# Side-chain swaps in a minibinder against a Paenibacillus DUF4183 protein

The target was a DUF4183 domain-containing protein from Paenibacillus.

Target sequence: MKAVIASCARGRKGKLSDLKSGGKCKQGRKRRLLSAHPYYYYALGDGERRMFTPREAMPGYDSRIPDPTRVSLTNVFVDGMLQSPEVYAVYPGMLLFVSDQPPPEGSRIIAQFIVIKG

Starting binder sequence: SEEEKELIATIAQIMAHMIDEEKFRRNAKALALVMKDMSEEEFNEIFREAAKSLNEKQRKKLRELREIAWRELQ

In silico complex, binder last:
Amino acid sequence: MKAVIASCARGRKGKLSDLKSGGKCKQGRKRRLLSAHPYYYYALGDGERRMFTPREAMPGYDSRIPDPTRVSLTNVFVDGMLQSPEVYAVYPGMLLFVSDQPPPEGSRIIAQFIVIKG
Amino acid sequence: SEEEKELIATIAQIMAHMIDEEKFRRNAKALALVMKDMSEEEFNEIFREAAKSLNEKQRKKLRELREIAWRELQ
């Protein structure tokens, strides 16, 4: 008895709250672009450090590590190479490298956190 | 520093909720290496703080993390 209200699927009408508004399907509706809000974190590896916080961020950048439960997409680059998600973990305020080796000395770490809002 | 200890305690608390065993082990090994140069006193304080809001199941998971990190403690 899951009370799933059938709606105009895939472009007819919106979510459950919108169903209270009568569930109208609007003619001529275009696919809506969502807003993407990026946040970046920049740091340098030293060959030993695995824990990166805002304290380790490069000066001169607005570096942030948002709460990952509120982030839609995370990409981590080390010297321009996109890292597998298996080699790092993100926690509120911390990027932790779980790879066999920490980022090399002098390597440029860029973490990109994209929040998609609809 | 005190800020780093608070962060690590928070992470340990979050890890106590993990279901994915492979992810847990990878994170535990990395965190253990982060903690390896801490004093016994700092180490015990972190795990005491992390335990404060955990139920029995989560405390069991936290003890697994503690054992892994203890092995690396210098």

All structures and binding outcomes described here were computed rather than measured.

## 1. E4M/I11L

In binder helix 1, Glu4 lay against target Met51, near the like-charged Glu56, while Ile11 touched target Tyr91 and Met94. After E4M/I11L, the binder was predicted to hold on far more loosely than the baseline, the starting design. Both new side chains kept the same packing partners, so the contacts did not explain the loss.

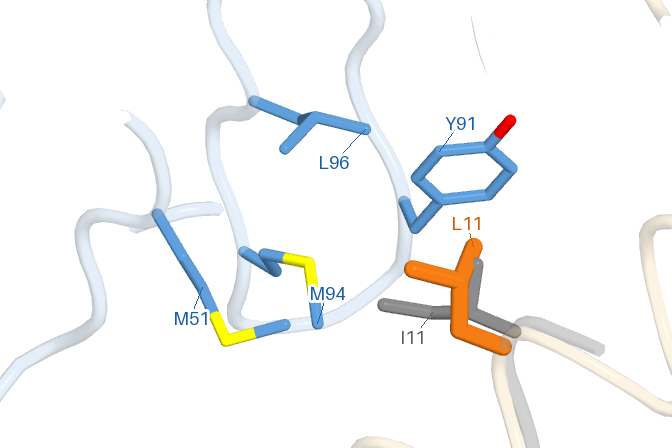
I11L (old side chain gray, new orange) beside target Met51, Tyr91, Met94 and Leu96 (blue). The close-ups each come from a single predicted structure, whose polar contacts are dashed; a bond that most other predictions lack is treated as absent in the text.

## 2. E4W/M15F

Aromatic rings replaced binder Glu4 and Met15, which touched target Met51 and Tyr91, respectively. Predicted binding strength shrank sharply. The mutant could not be placed reliably on the target, possibly because one or both rings were too bulky.

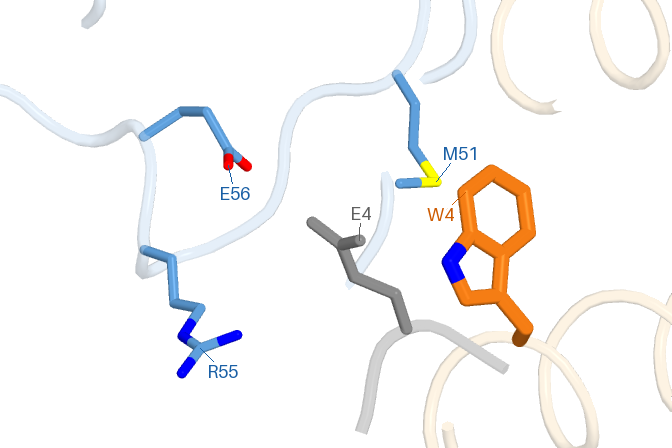
E4W, overlaid on the baseline pose, near target Met51, Arg55 and Glu56.

## 3. E4V/R26M

Binder Glu4, beside target Met51, was swapped along with Arg26 of helix 2, which hydrogen-bonded to the backbone of target Glu86 and touched Val98. The computed outcome was a decline in binding. Val4 and Met26 preserved the packing, but methionine cannot donate that hydrogen bond, which may have contributed.

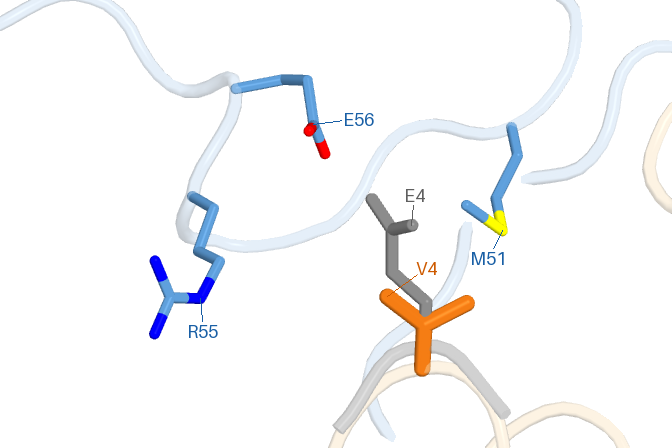
E4V near target Met51, Arg55 and Glu56.

## 4. E4F/R26L

The same binder positions, facing target Met51, Glu86 and Val98, received a different nonpolar pair. The prediction classified this mutant as affinity-reducing. Phe4 met target Met51 and Leu26 met Val98, but the backbone hydrogen bond vanished and binder Ile8 left Met51. Either loss could have outweighed any relief of charge repulsion.

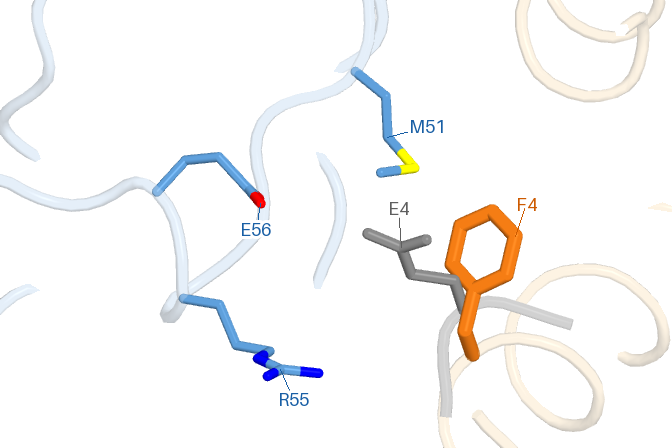
E4F near target Met51, Arg55 and Glu56.

## 5. A30I/L31F

Two helix 2 residues were enlarged: Ala30, which sat against target Leu96 and Val98, and Leu31, which only grazed Leu96. Binding was expected to be much poorer. No dependable binding arrangement emerged; the space occupied by alanine may have been too tight for a branched side chain.

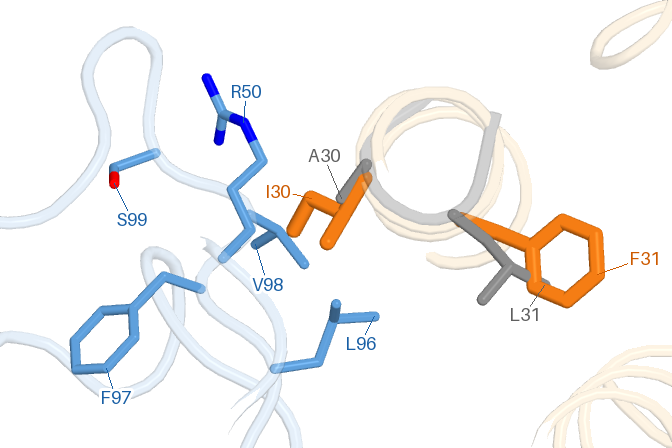
A30I/L31F, overlaid on the baseline pose, near target Arg50, Leu96, Phe97 and Val98.

## 6. I14W/R26K

Binder Ile14 rested on target Tyr91 and Pro92, while Arg26 engaged target Glu86 and Val98. After I14W/R26K, the modelled hold was far looser than the baseline's. Trp14 additionally reached target Pro68, but Lys26 lost the hydrogen bond and only brushed Val98, and binder Ile8 left target Met51. Positive charge alone apparently could not reproduce arginine's contacts.

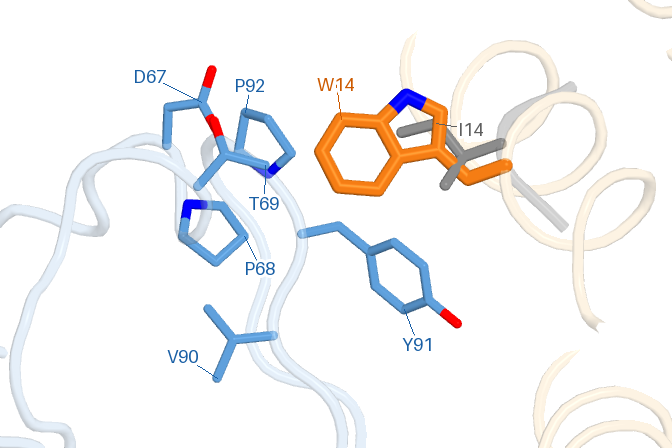
I14W among target residues including Pro68, Tyr91 and Pro92.

## 7. E3K/L33K

Lysines replaced binder Glu3, salt-bridged to target Arg55, and Leu33, which leaned on target Arg50. Computed binding strength fell steeply. The binder's placement became uncertain, plausibly because the new positive charges were repelled by those arginines.

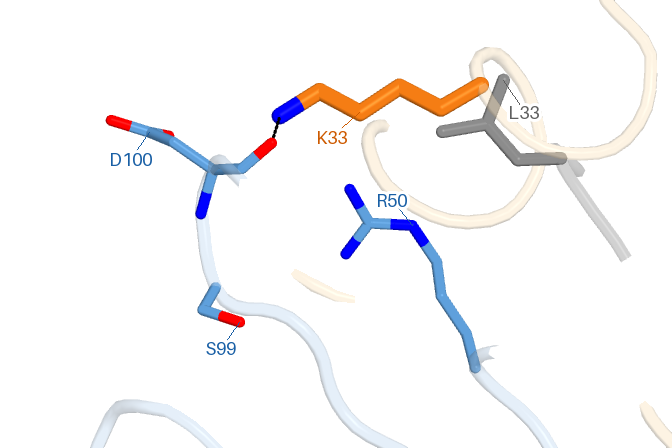
L33K near target Arg50, Ser99 and Asp100.

## 8. I11M/M15K

These swaps changed binder Ile11 and Met15, both against target Tyr91, with Ile11 also touching Met94. The predicted outcome was a large decline in binding. New contacts could not be assigned reliably, but burying a charged lysine in this largely nonpolar patch would probably be costly.

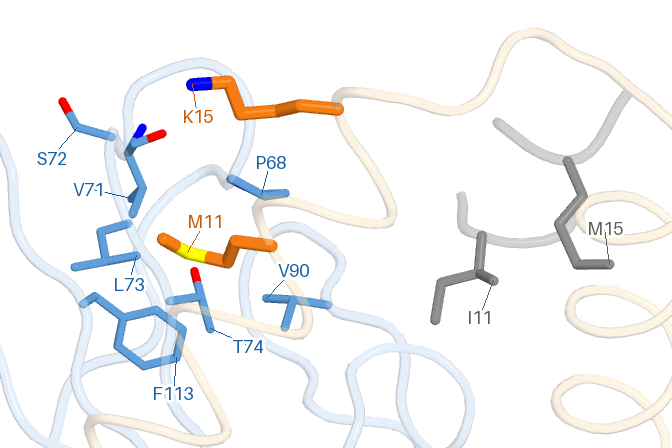
I11M/M15K, overlaid on the baseline pose, with target residues including Pro68, Leu73, Val90 and Phe113.

## 9. R25K/N27G

Binder Arg25, which had no lasting target contact, became lysine, and Asn27, hydrogen-bonded to target Tyr91, became glycine. The mutant was predicted to be strongly affinity-reducing. Its position on the target was unresolved. Glycine offers no side chain for hydrogen bonding and may also have weakened helix 2.

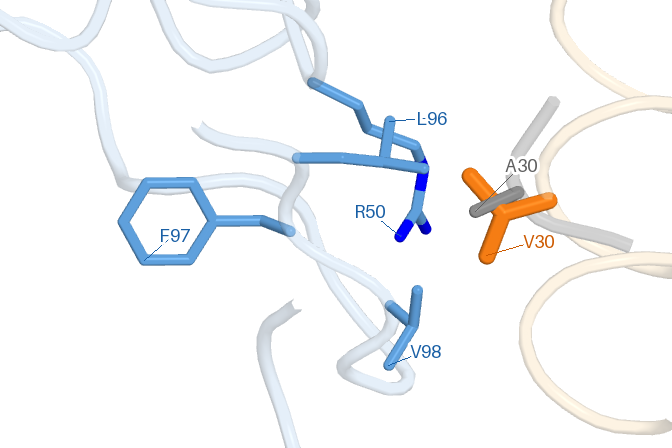
A30V near target Arg50, Leu96, Phe97 and Val98.

That last pairing of swaps is taken up again below, because the mutant that preceded it in the series was I14P/A30V, which replaced binder Ile14, on target Tyr91 and Pro92, and Ala30, on target Leu96 and Val98. Its binding was expected to be much poorer, and no trustworthy complex emerged. Proline may have disrupted helix 1, or valine may have crowded alanine's site.

## 10. R25K/N27G

Like I14P/A30V, R25K/N27G was made from the starting design, and its large predicted loss left that baseline unchanged. Neither of its swaps was tested alone.

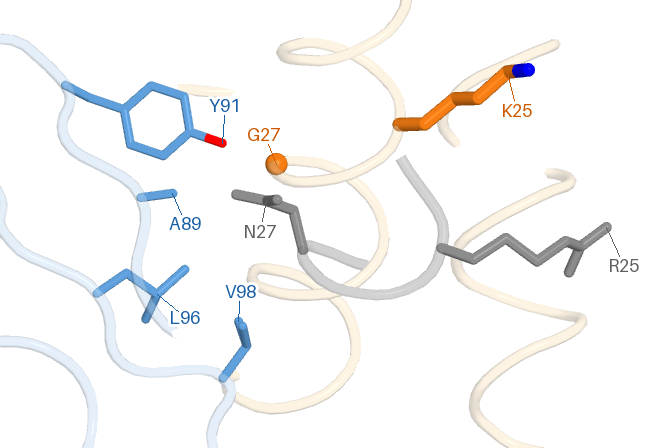
R25K/N27G near target Ala89, Tyr91, Leu96 and Val98.

## 11. I14V/R26N

Shorter side chains replaced binder Ile14, on target Tyr91 and Pro92, and Arg26, on target Glu86 and Val98. The binder was then predicted to hold on much more loosely. Val14 kept only Tyr91, while Asn26 lost the hydrogen bond and scarcely reached Val98, suggesting insufficient length.

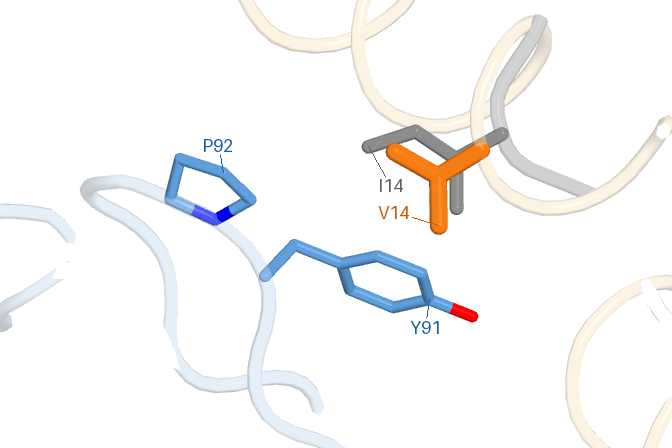
I14V beside target Tyr91 and Pro92.

## 12. I14L/L31V

Conservative swaps were made at binder Ile14, against target Tyr91 and Pro92, and Leu31, at the edge of target Leu96. Modelled binding strength dropped greatly. With no reliable placement, contacts could not explain why.

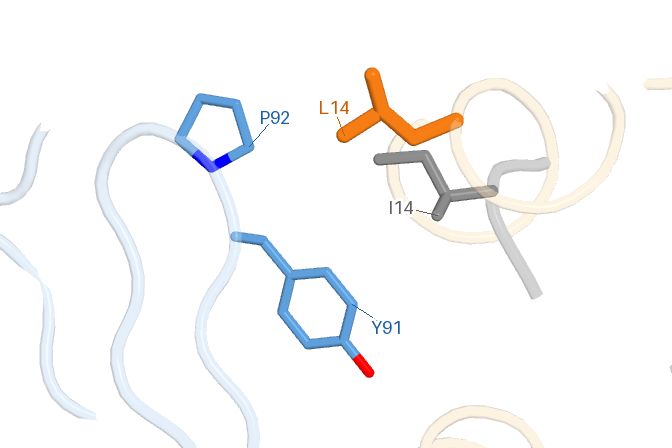
I14L beside target Tyr91 and Pro92.

## 13. I8V/L31R

Binder Ile8, touching target Met51, was shortened, and Leu31, skimming target Leu96, became charged. The computed outcome was a severe decline in binding. The complex was poorly defined; reduced packing or a charge beside a nonpolar surface could have been responsible.

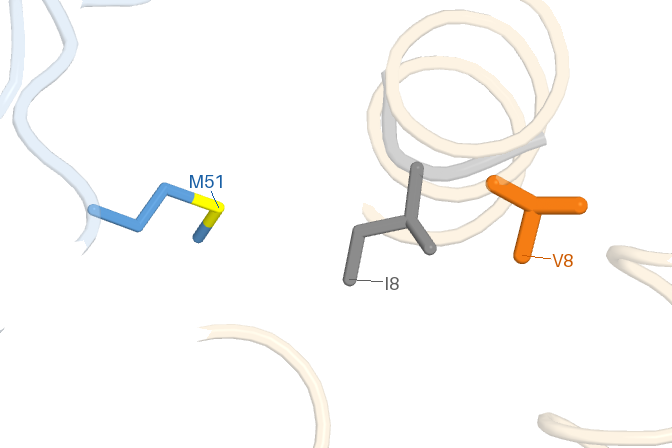
I8V, overlaid on the baseline pose, beside target Met51.

## 14. L7N/M18V

Leu7 in binder helix 1, which touched target Thr53, became asparagine, and loop residue Met18, on target Tyr91, became valine. The prediction classified the mutant as affinity-enhancing, and it became the baseline.

Asn7 met target Met51 and Met94, and binder Thr10 gained Met94, while Val18 had no persistent contact. Binder Glu4 no longer lay near target Met51 or Glu56. Helix 1 may have settled into a position with less charge repulsion, though neither swap could be credited alone.

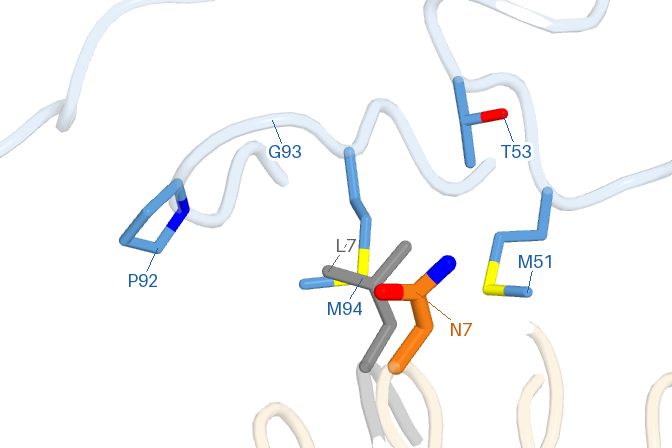
L7N among target residues including Met51, Thr53 and Met94.

## 15. I11L/I14H/N27D

Three binder residues around target Tyr91 were swapped: Ile11, which also touched target Met94; Ile14, which also touched target Pro92; and Asn27, its hydrogen-bond partner. Binding was expected to be better, and all three swaps were carried forward.

Leu11 added target Met51 and Leu96, while His14 and Asp27 preserved their predecessors' contacts. Binder Glu4 formed a salt bridge with target Arg49, Asn7 traded Met51 for Thr53, and Val18 reached Tyr91. Broader packing and a charged acceptor for the tyrosine hydroxyl may have helped. Because I11L had also appeared in mutant 1, any benefit from it probably depended on its neighbours.

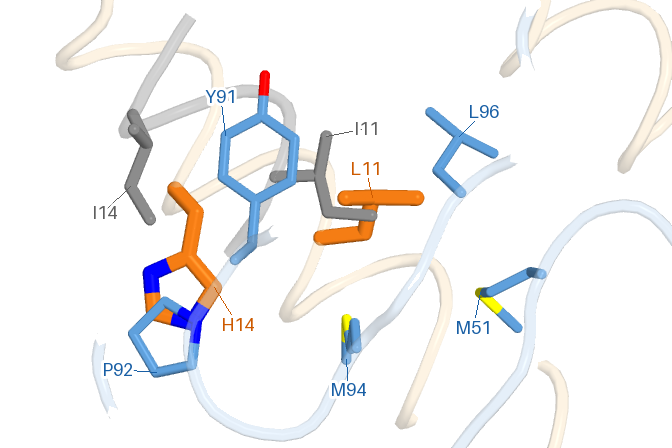
I11L/I14H beside target Met51, Tyr91, Pro92, Met94 and Leu96.

## 16. V18W/V34W

Binder Val18 touched target Tyr91, and Val34 touched target Met51. After V18W/V34W, the predicted hold was far looser than the baseline's, and the swaps were dropped. Trp18 kept Tyr91 and Trp34 added target Arg50 and Leu96, but binder Glu4, Asn7 and Ile8 lost their contacts with target Arg49, Thr53 and Met51, respectively. The added bulk may have displaced helix 1.

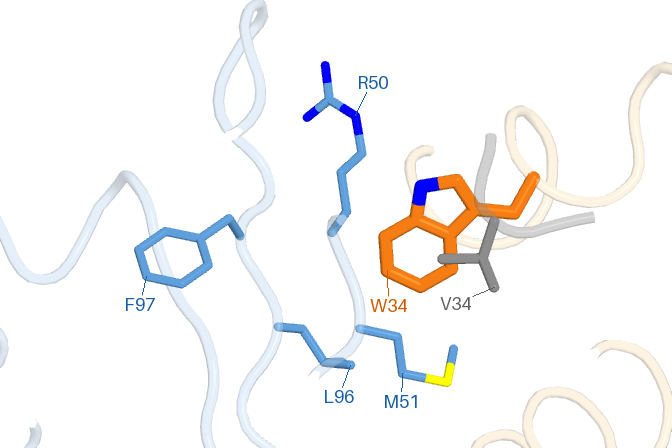
V34W near target Arg50, Met51, Leu96 and Phe97.

## Resulting design and target preferences

The best design carried L7N/I11L/I14H/M18V/N27D and was predicted to bind far better than the start, with a confidently modelled interface.

Final sequence: SEEEKENIATLAQHMAHVIDEEKFRRDAKALALVMKDMSEEEFNEIFREAAKSLNEKQRKKLRELREIAWRELQ

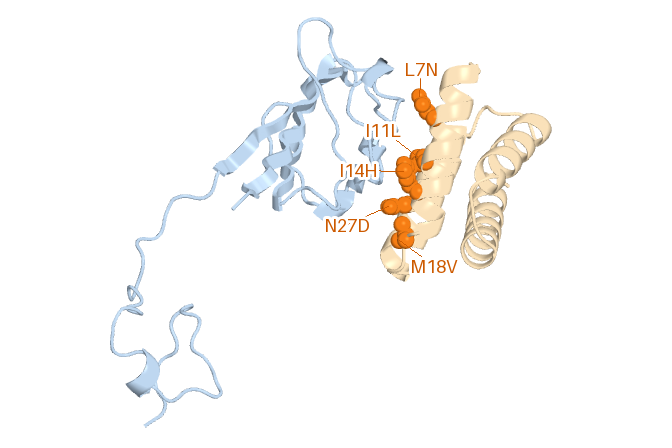
The final complex, with the target pale blue, the binder pale orange and side chains that differ from the start as orange spheres.

The predictions favored moderately sized nonpolar side chains at binder Ile8, Leu11, Met15, Val18 and Val34, plus a small Ala30, covering target Met51, Tyr91, Met94, Leu96 and Val98. Polar binder residues fitted around this patch: Asn7 by target Thr53, His14 on Tyr91 and Pro92, Asp27 accepting a hydrogen bond from Tyr91, and the long Arg26 reaching the Glu86 backbone. Complementary charges completed the interface, with binder Glu4 paired to target Arg49 and Arg55, and binder Lys36 to target Glu48.

The predictions disfavored mutants with added large aromatics, lysines facing target arginines or Tyr91, proline or glycine within the helices, or replacements of binder Glu4 or Arg26. Since every mutant combined swaps, these preferences for individual positions remained inferences.